The target was the post-transcriptional regulator ComN from Paenibacillus.

Target sequence: MAMEELTNAELTEVIETLCESKAEEFRLLGYENVTSDEIWDCLGHKYDQQGMPKLHELVSDILSMRVNQFMNYVTMSSYKSAPDTWNQAPLDQS

Starting nanobody, numbered sequentially along the chain: EVQLLESGGGEVQPGGSLRLSCAASGFPFIFYAMSWYRQAPGKQREWVSTITGSGRTRYAESVKGRFTISRDNAKNTLYLQMSSLRAEDTAVYYCAKMINSSSPAESAVSSWGQGTLVTVKP

Here is the predicted structure of the unmutated complex.
Amino acid sequence: MAMEELTNAELTEVIETLCESKAEEFRLLGYENVTSDEIWDCLGHKYDQQGMPKLHELVSDILSMRVNQFMNYVTMSSYKSAPDTWNQAPLDQS
Amino acid sequence: EVQLLESGGGEVQPGGSLRLSCAASGFPFIFYAMSWYRQAPGKQREWVSTITGSGRTRYAESVKGRFTISRDNAKNTLYLQMSSLRAEDTAVYYCAKMINSSSPAESAVSSWGQGTLVTVKP
């Protein structure tokens, strides 16, 4: 894989593919409502202090993410994201 | 330090169009859901639209079909294309970095821009 040659569309697709795979892993462990967007959100928290990772670091970080670390993030994030009081429309597919 | 700098506001006739931009820096933009909010004079700030890192979008019912949110991760820039503008769209529009992609609540906003004014003349 050419690390420094990916377009932003290609990078976005790689990140989404890995995040969906991780979400499926967590769903098989019994966390049935985990979404790829939540995995994606969790990565942002990790990289706030570290900055943008190289591709191989990003891949490793997603593949090695443990459900306990993810659930701690979700719990803290849910506390700050009180139930939606606005429109309940589902997210559009991109 | 997180910075969000909106631009593109101005005056427009009803039925007109404007494109807002938000230049972001100080955080890994691609990993964050980003939103637009607006505040009309004398009203509380309201959610307009959100786009996830993966590109999935949500819209407030009042703007669905007229506004399009988008992002350019290479330029760290968020956009709002506004079309078919109405007088009730007159507001200060704010760019927001979201804590997560699952709630439009203001408690889920981690950083705000300073806003850009959109005026739709009667």
């Amino acid at each position: 894989m050419a690390m420094e040659e990916l377009t932003n569309a290609e990078l976005t697709e790689v990140i989404e593919t890995l995040c969906e795979s991780k979400a499926e892993e967590f769903r098989l462990l019994g966390y049935e409502n985990v979404t790829s967007d939540e995995i994606w959100d969790c990565l942002g928290h990790k990289y706030d202090q570290q900055g943008m990772p190289k591709l191989h670091e990003l891949v490793s970080d997603i593949l090695s993410m443990r459900v306990n670390q993810f659930m701690n993030y979700v719990t803290m994030s849910s506390y700050k994201s009180a139930p939606d009081t606005w429109n309940q429309a589902p997210l559009d597919q991109s | 330090e997180v910075q969000l700098l909106e631009s593109g506001g101005g005056e427009v006739q009803p039925g007109g169009s404007l494109r807002l931009s938000c230049a972001a820096s100080g955080f890994p933009f691609i990993f964050y859901a980003m939103s637009w909010y607006r505040q009309a004079p004398g009203k509380q700030r309201e959610w307009v639209s959100t786009i996830t890192g993966s590109g999935r979008t949500r819209y407030a019912e009042s703007v669905k079909g007229r506004f399009t949110i988008s992002r350019d991760n290479a330029k760290n820039t968020l956009y709002l294309q506004m079309s078919s503008l109405r007088a009730e769209d007159t507001a200060v529009y704010y760019c927001a970095k979201m804590i997560n992609s699952s709630s439009p609540a203001e408690s889920a906003v981690s950083s705000w821009g300073q806003g850009t004014l959109v005026t739709v003349k009667p």

All structures and effects on binding described here were computed rather than measured.

The first design, R56L + N100H, underperformed the starting nanobody in silico. In CDR2, R56 had formed salt bridges with target E16 and D37, whereas leucine only grazed D37. In CDR3, H100 kept the hydrogen bond to target S81 but lost that to S77. Removing a positive charge from an acidic patch was a plausible cost, although the edits were not separated.

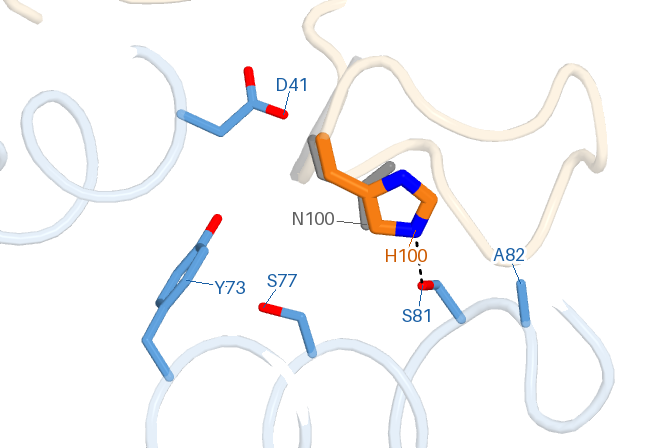
N100H beside target D41, S77 and S81, with the old side chain in gray, the new in orange and target residues in blue. The close-ups each come from a single predicted structure, whose polar contacts are dashed; the text goes by what most predictions agree on, which may be fewer bonds.

S54G, in CDR2, outperformed the start and became the working design. Serine had hydrogen-bonded to target D37 and rested against W40, while glycine made only marginal contact. Binder R56 now packed against D37, so removing the side chain may have let the loop settle better on the acidic patch.

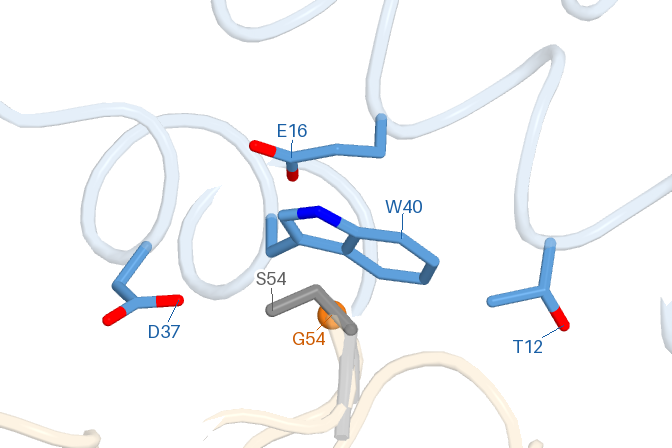
S54G with target T12, E16, D37 and W40.

With R56H + N100F, the nanobody underperformed the working design. H56 hydrogen-bonded to target D37 but lost both salt bridges and a bond to S36, while F100 left target D41 for Y73, S77 and K80. A mostly neutral histidine probably replaced arginine poorly, although position 100 had again changed alongside it.

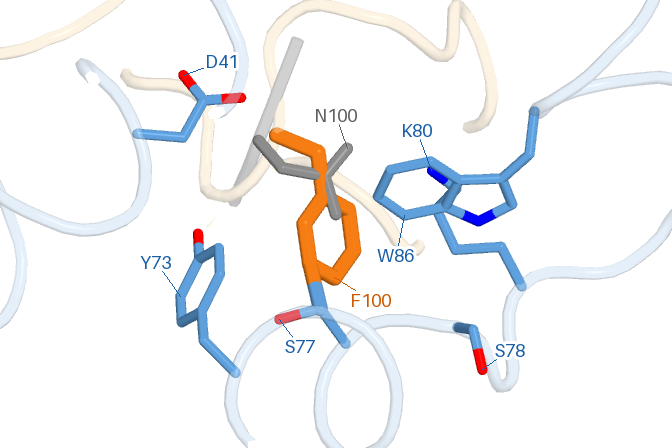
N100F with target D41, Y73, S77 and K80.

The CDR1 pair G26N + F31W underperformed by a wide margin. Position 26 made no stable contact before or after. W31 occupied the same largely hydrophobic pocket as phenylalanine, lined by target I15, W40, L43, G44, Y47, M52 and L58, but binder P28, I30 and Y32 all lost packing. The larger ring may have displaced its neighbors.

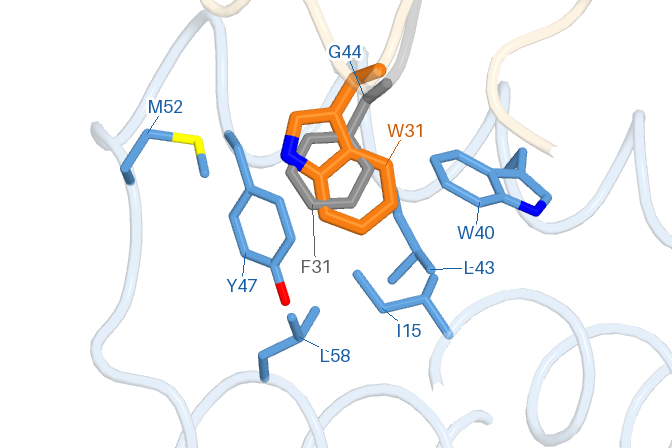
F31W among target I15, W40, L43, Y47, M52 and L58.

S101K, in CDR3, also fell far below the working design. Serine had hydrogen-bonded to target D41 through both backbone and side chain. Lysine gave up these bonds for a salt bridge with target E38, suggesting that a close polar fit mattered more here than complementary charge.

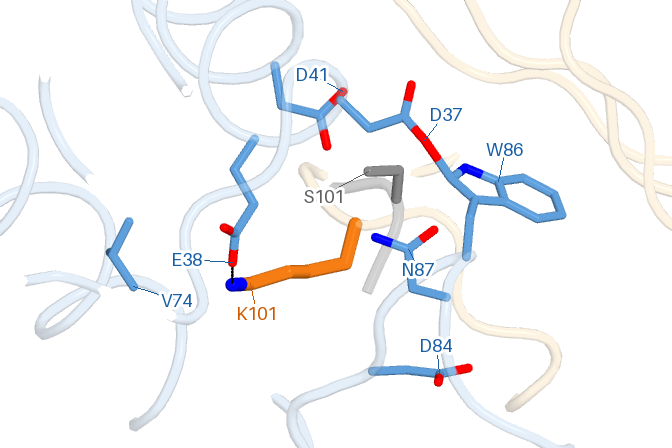
S101K with target D37, E38, D41 and W86.

I99W performed on a par with the working design and was not kept. This CDR3 isoleucine had only brushed the target, whereas tryptophan lay against target H45 and K80 and made a backbone hydrogen bond to H45. The added contact brought no predicted benefit.

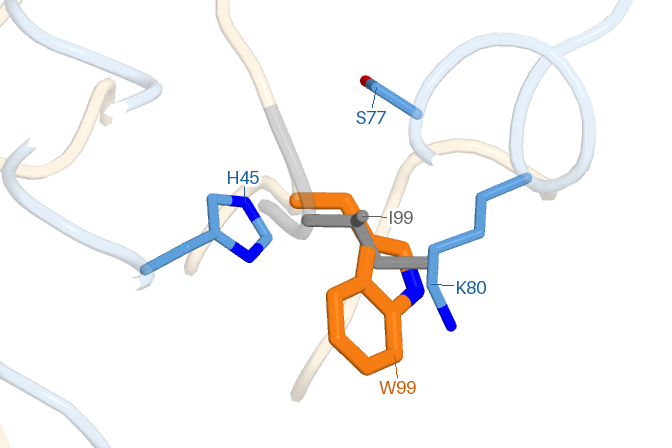
I99W with target H45, S77 and K80.

P28T + P104D outperformed the working design in silico, and both edits were carried forward. In CDR1, T28 preserved the packing on target Y47 and M52 and hydrogen-bonded to D48 through its backbone and hydroxyl, using donors that proline lacks. In CDR3, D104 lost proline's contact with target W86 and found no stable partner. The new bonds may have helped, but neither edit was tested alone.

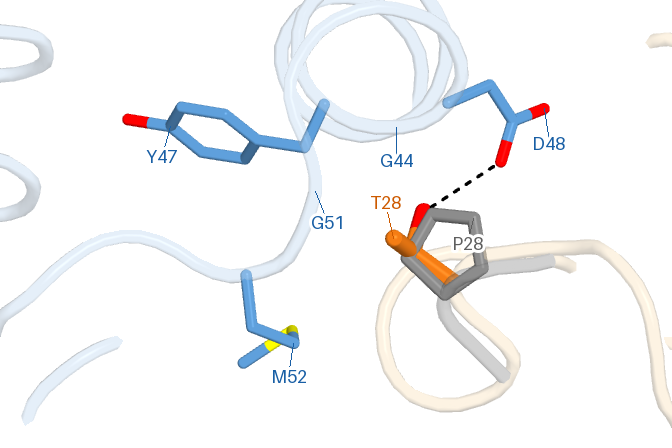
P28T with target Y47, D48 and M52.

I30F + T52H underperformed heavily. In CDR1, F30 retained contact with target L11 and M52 and added W40; in CDR2, H52 kept the hydrogen bond to target D37 and also reached W40. However, binder F31 lost its packing on target I15, as did binder R56 on target D37, so the added bulk may have disturbed the existing fit.

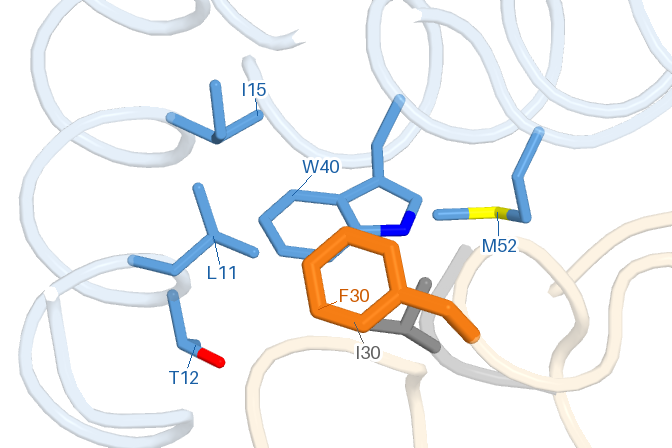
I30F with target L11, I15, W40 and M52.

The adjacent CDR3 edits N100Y + S101N likewise underperformed by a large margin. Y100 spread across target D41, S77 and W86 and bonded to the S77 backbone, while N101 reproduced serine's contacts. The losses appeared in CDR2, where T52 lost its hold on target D37 and R56 no longer packed there. Enlarging one loop possibly unsettled the other.

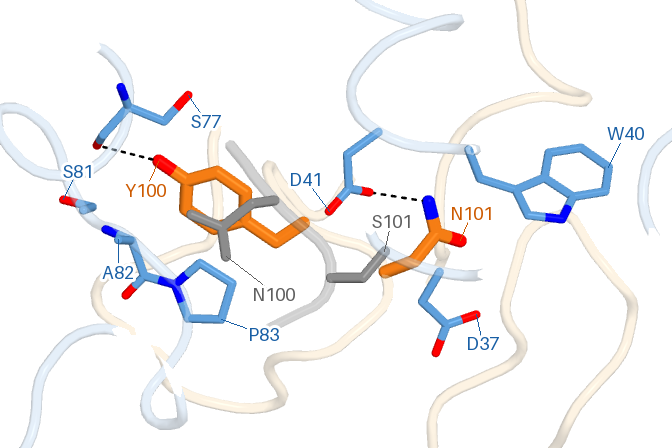
N100Y + S101N with target D37, D41, S77 and S81.

T28P + Y32N, both in CDR1, outperformed the working design and replaced it. The restored proline gave up the hydrogen bonds to target D48 and lay against Y47, G51 and M52. N32 kept a hydrogen bond to D48 but shed tyrosine's packing there and its contacts with target G44. Elsewhere, binder F31 reached target P53, and binder I99 and S107 gained bonds to target Y73 and K80, respectively. A smaller residue at 32 may have eased the seating of both loops, although its effect was not isolated.

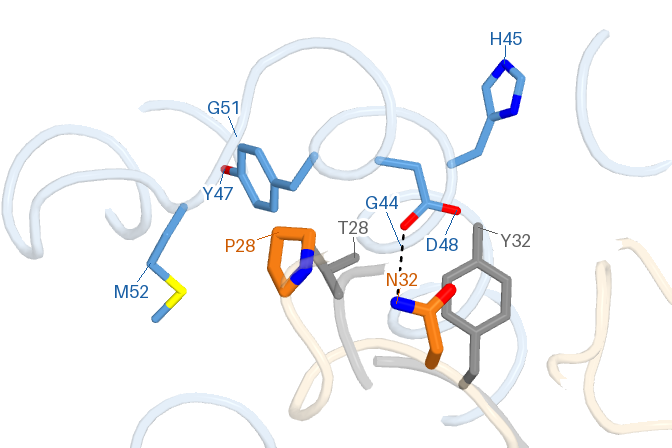
T28P + Y32N with target G44, Y47, D48, G51 and M52.

P28L + T52D severely underperformed this new working design. The nanobody could not be placed reliably on the target, so its new contacts were unknown. T52 had hydrogen-bonded to target D37, which an aspartate might repel, and leucine at 28 would remove proline's constraint on CDR1.

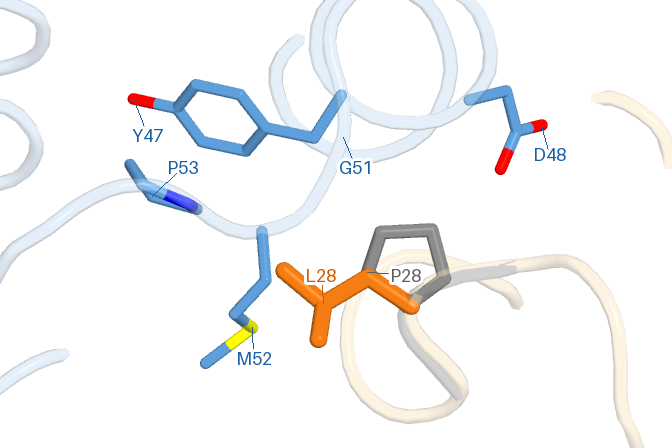
P28L superimposed on the earlier design's pose, with target Y47, G51 and M52.

N32Y + A33K, in CDR1, also fared far worse in silico. Y32 still hydrogen-bonded to target D48, and K33, like alanine, scarcely reached target D41. Binder P28, I30 and F31 lost contact with target G51, M52 and P53, respectively, suggesting that the larger residues drew CDR1 away from that target loop.

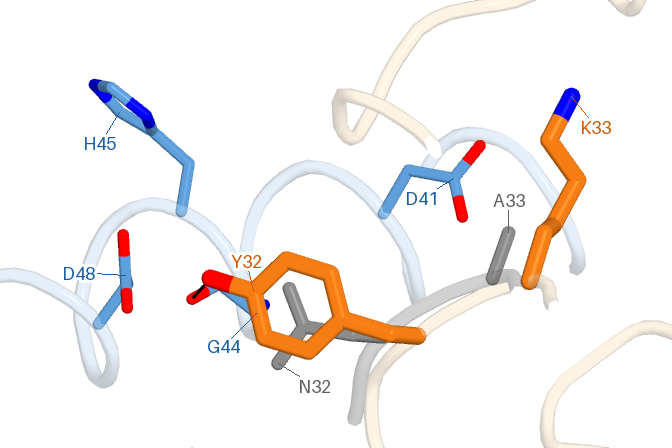
N32Y + A33K with target D41, G44, H45 and D48.

G53P + A108S underperformed the working design. The new CDR2 proline gained packing on target W40, but in CDR3 serine lost alanine's contact with target S81. Hydrogen bonds from CDR3 to target Y73, S77 and K80 also disappeared, which may have outweighed the gain.

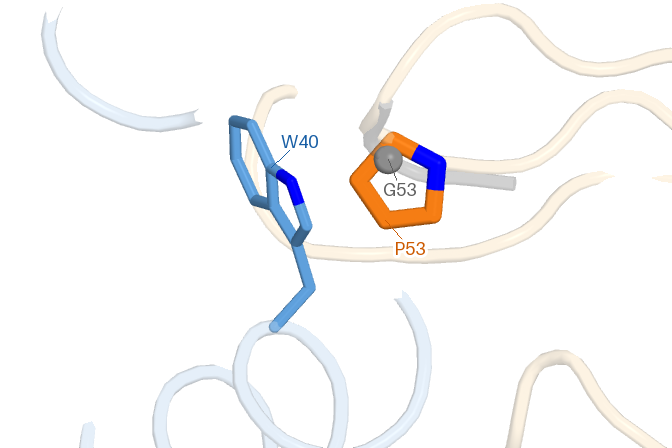
G53P with target W40.

N32K roughly matched the working design and was not adopted. Lysine replaced the hydrogen bond to target D48 with a salt bridge and packed against G44 and D48. Binder I99 and S107 lost their bonds to the target, perhaps offsetting the favorable charge pairing.

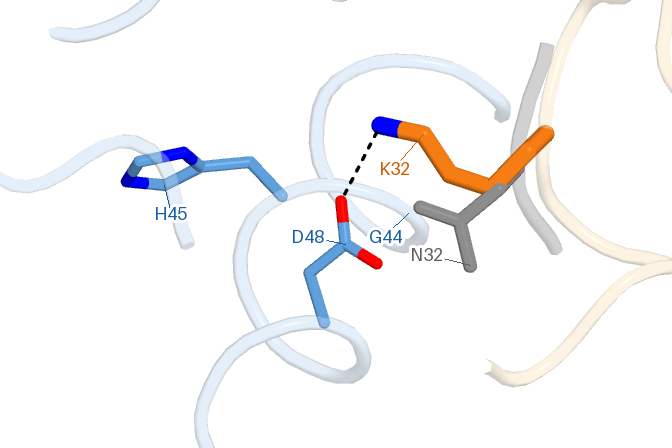
N32K with target G44, H45 and D48.

In CDR2, G53T + G54Y greatly underperformed, and no dependable binding geometry was predicted. Both glycines had lain just within reach of target W40. Larger side chains may have lacked room or strained the turn, but there were no reliable contacts to confirm this.

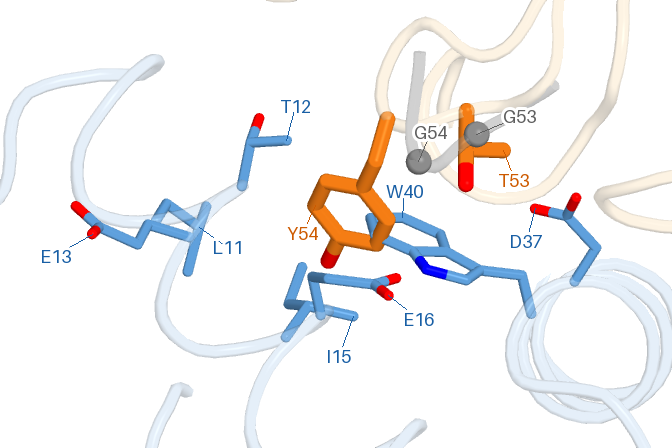
G53T + G54Y superimposed on the earlier design's pose, with target T12, E16, D37 and W40.

S103D, in CDR3, underperformed by a wide margin. Serine had hydrogen-bonded to the backbone of target S81, while aspartate made no lasting contact. The nanobody shifted on the target, and its N32 lost the bond to target D48. A carboxylate probably could not stand in for the hydroxyl as a hydrogen-bond donor.

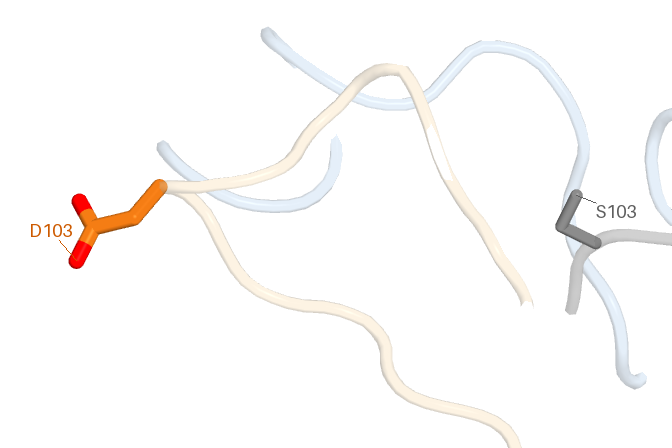
S103D, with the old binder superimposed on the new pose.

I30V + I99V fell far short of the working design. V30 moved from target L11 and M52 to I15 and W40, and V99 lost the backbone bond to target Y73. The pose again shifted, and binder R56 lost its salt bridge with target E16. One or both isoleucines may therefore have helped to set the binder's orientation.

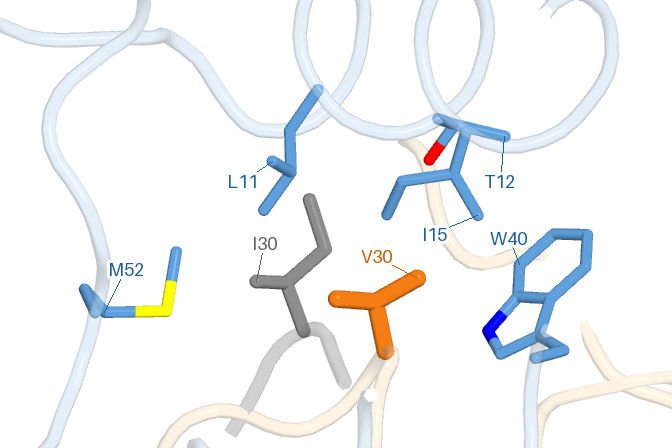
I30V with target L11, I15, W40 and M52.

The best design overall was the one produced by T28P + Y32N. It differed from the start by Y32N + S54G + P104D and far outperformed it in silico, with a confidently predicted interface.

Final sequence: EVQLLESGGGEVQPGGSLRLSCAASGFPFIFNAMSWYRQAPGKQREWVSTITGGGRTRYAESVKGRFTISRDNAKNTLYLQMSSLRAEDTAVYYCAKMINSSSDAESAVSSWGQGTLVTVKP

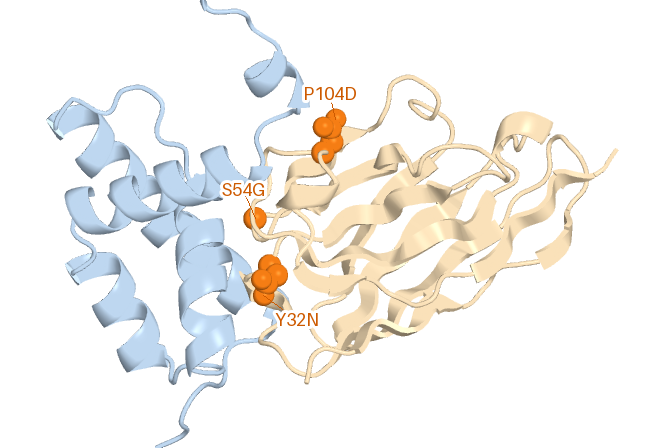
The final complex, with the target in pale blue, the binder in pale orange and side chains that differ from the start as orange spheres.

Taken together, the predictions favored a CDR1 that met the target's hydrophobic surface with moderately sized side chains: F31 in the pocket around target W40, L43 and Y47, flanked by I30 and by proline or threonine at 28. Target D48 was served by binder K97 and by asparagine or lysine at 32. In CDR2, they favored glycines at 53 and 54, with T52 bonded to target D37 and a positive R56 bridging target E16 and D37. In CDR3, they favored small polar residues, with S101 bonded to target D41 and N100, S103 and S107 bonded along target S77 to S81.

The clearest edits to avoid, each tested alone, were S101K and S103D. Paired edits also argued, less directly, against removing the charge at 56, placing an acid at 52, shortening the isoleucines at 30 and 99, or adding bulk at 30, 31, 33, 52 to 54 and 100. New contacts at an edited position often failed to improve predicted binding when contacts elsewhere were lost.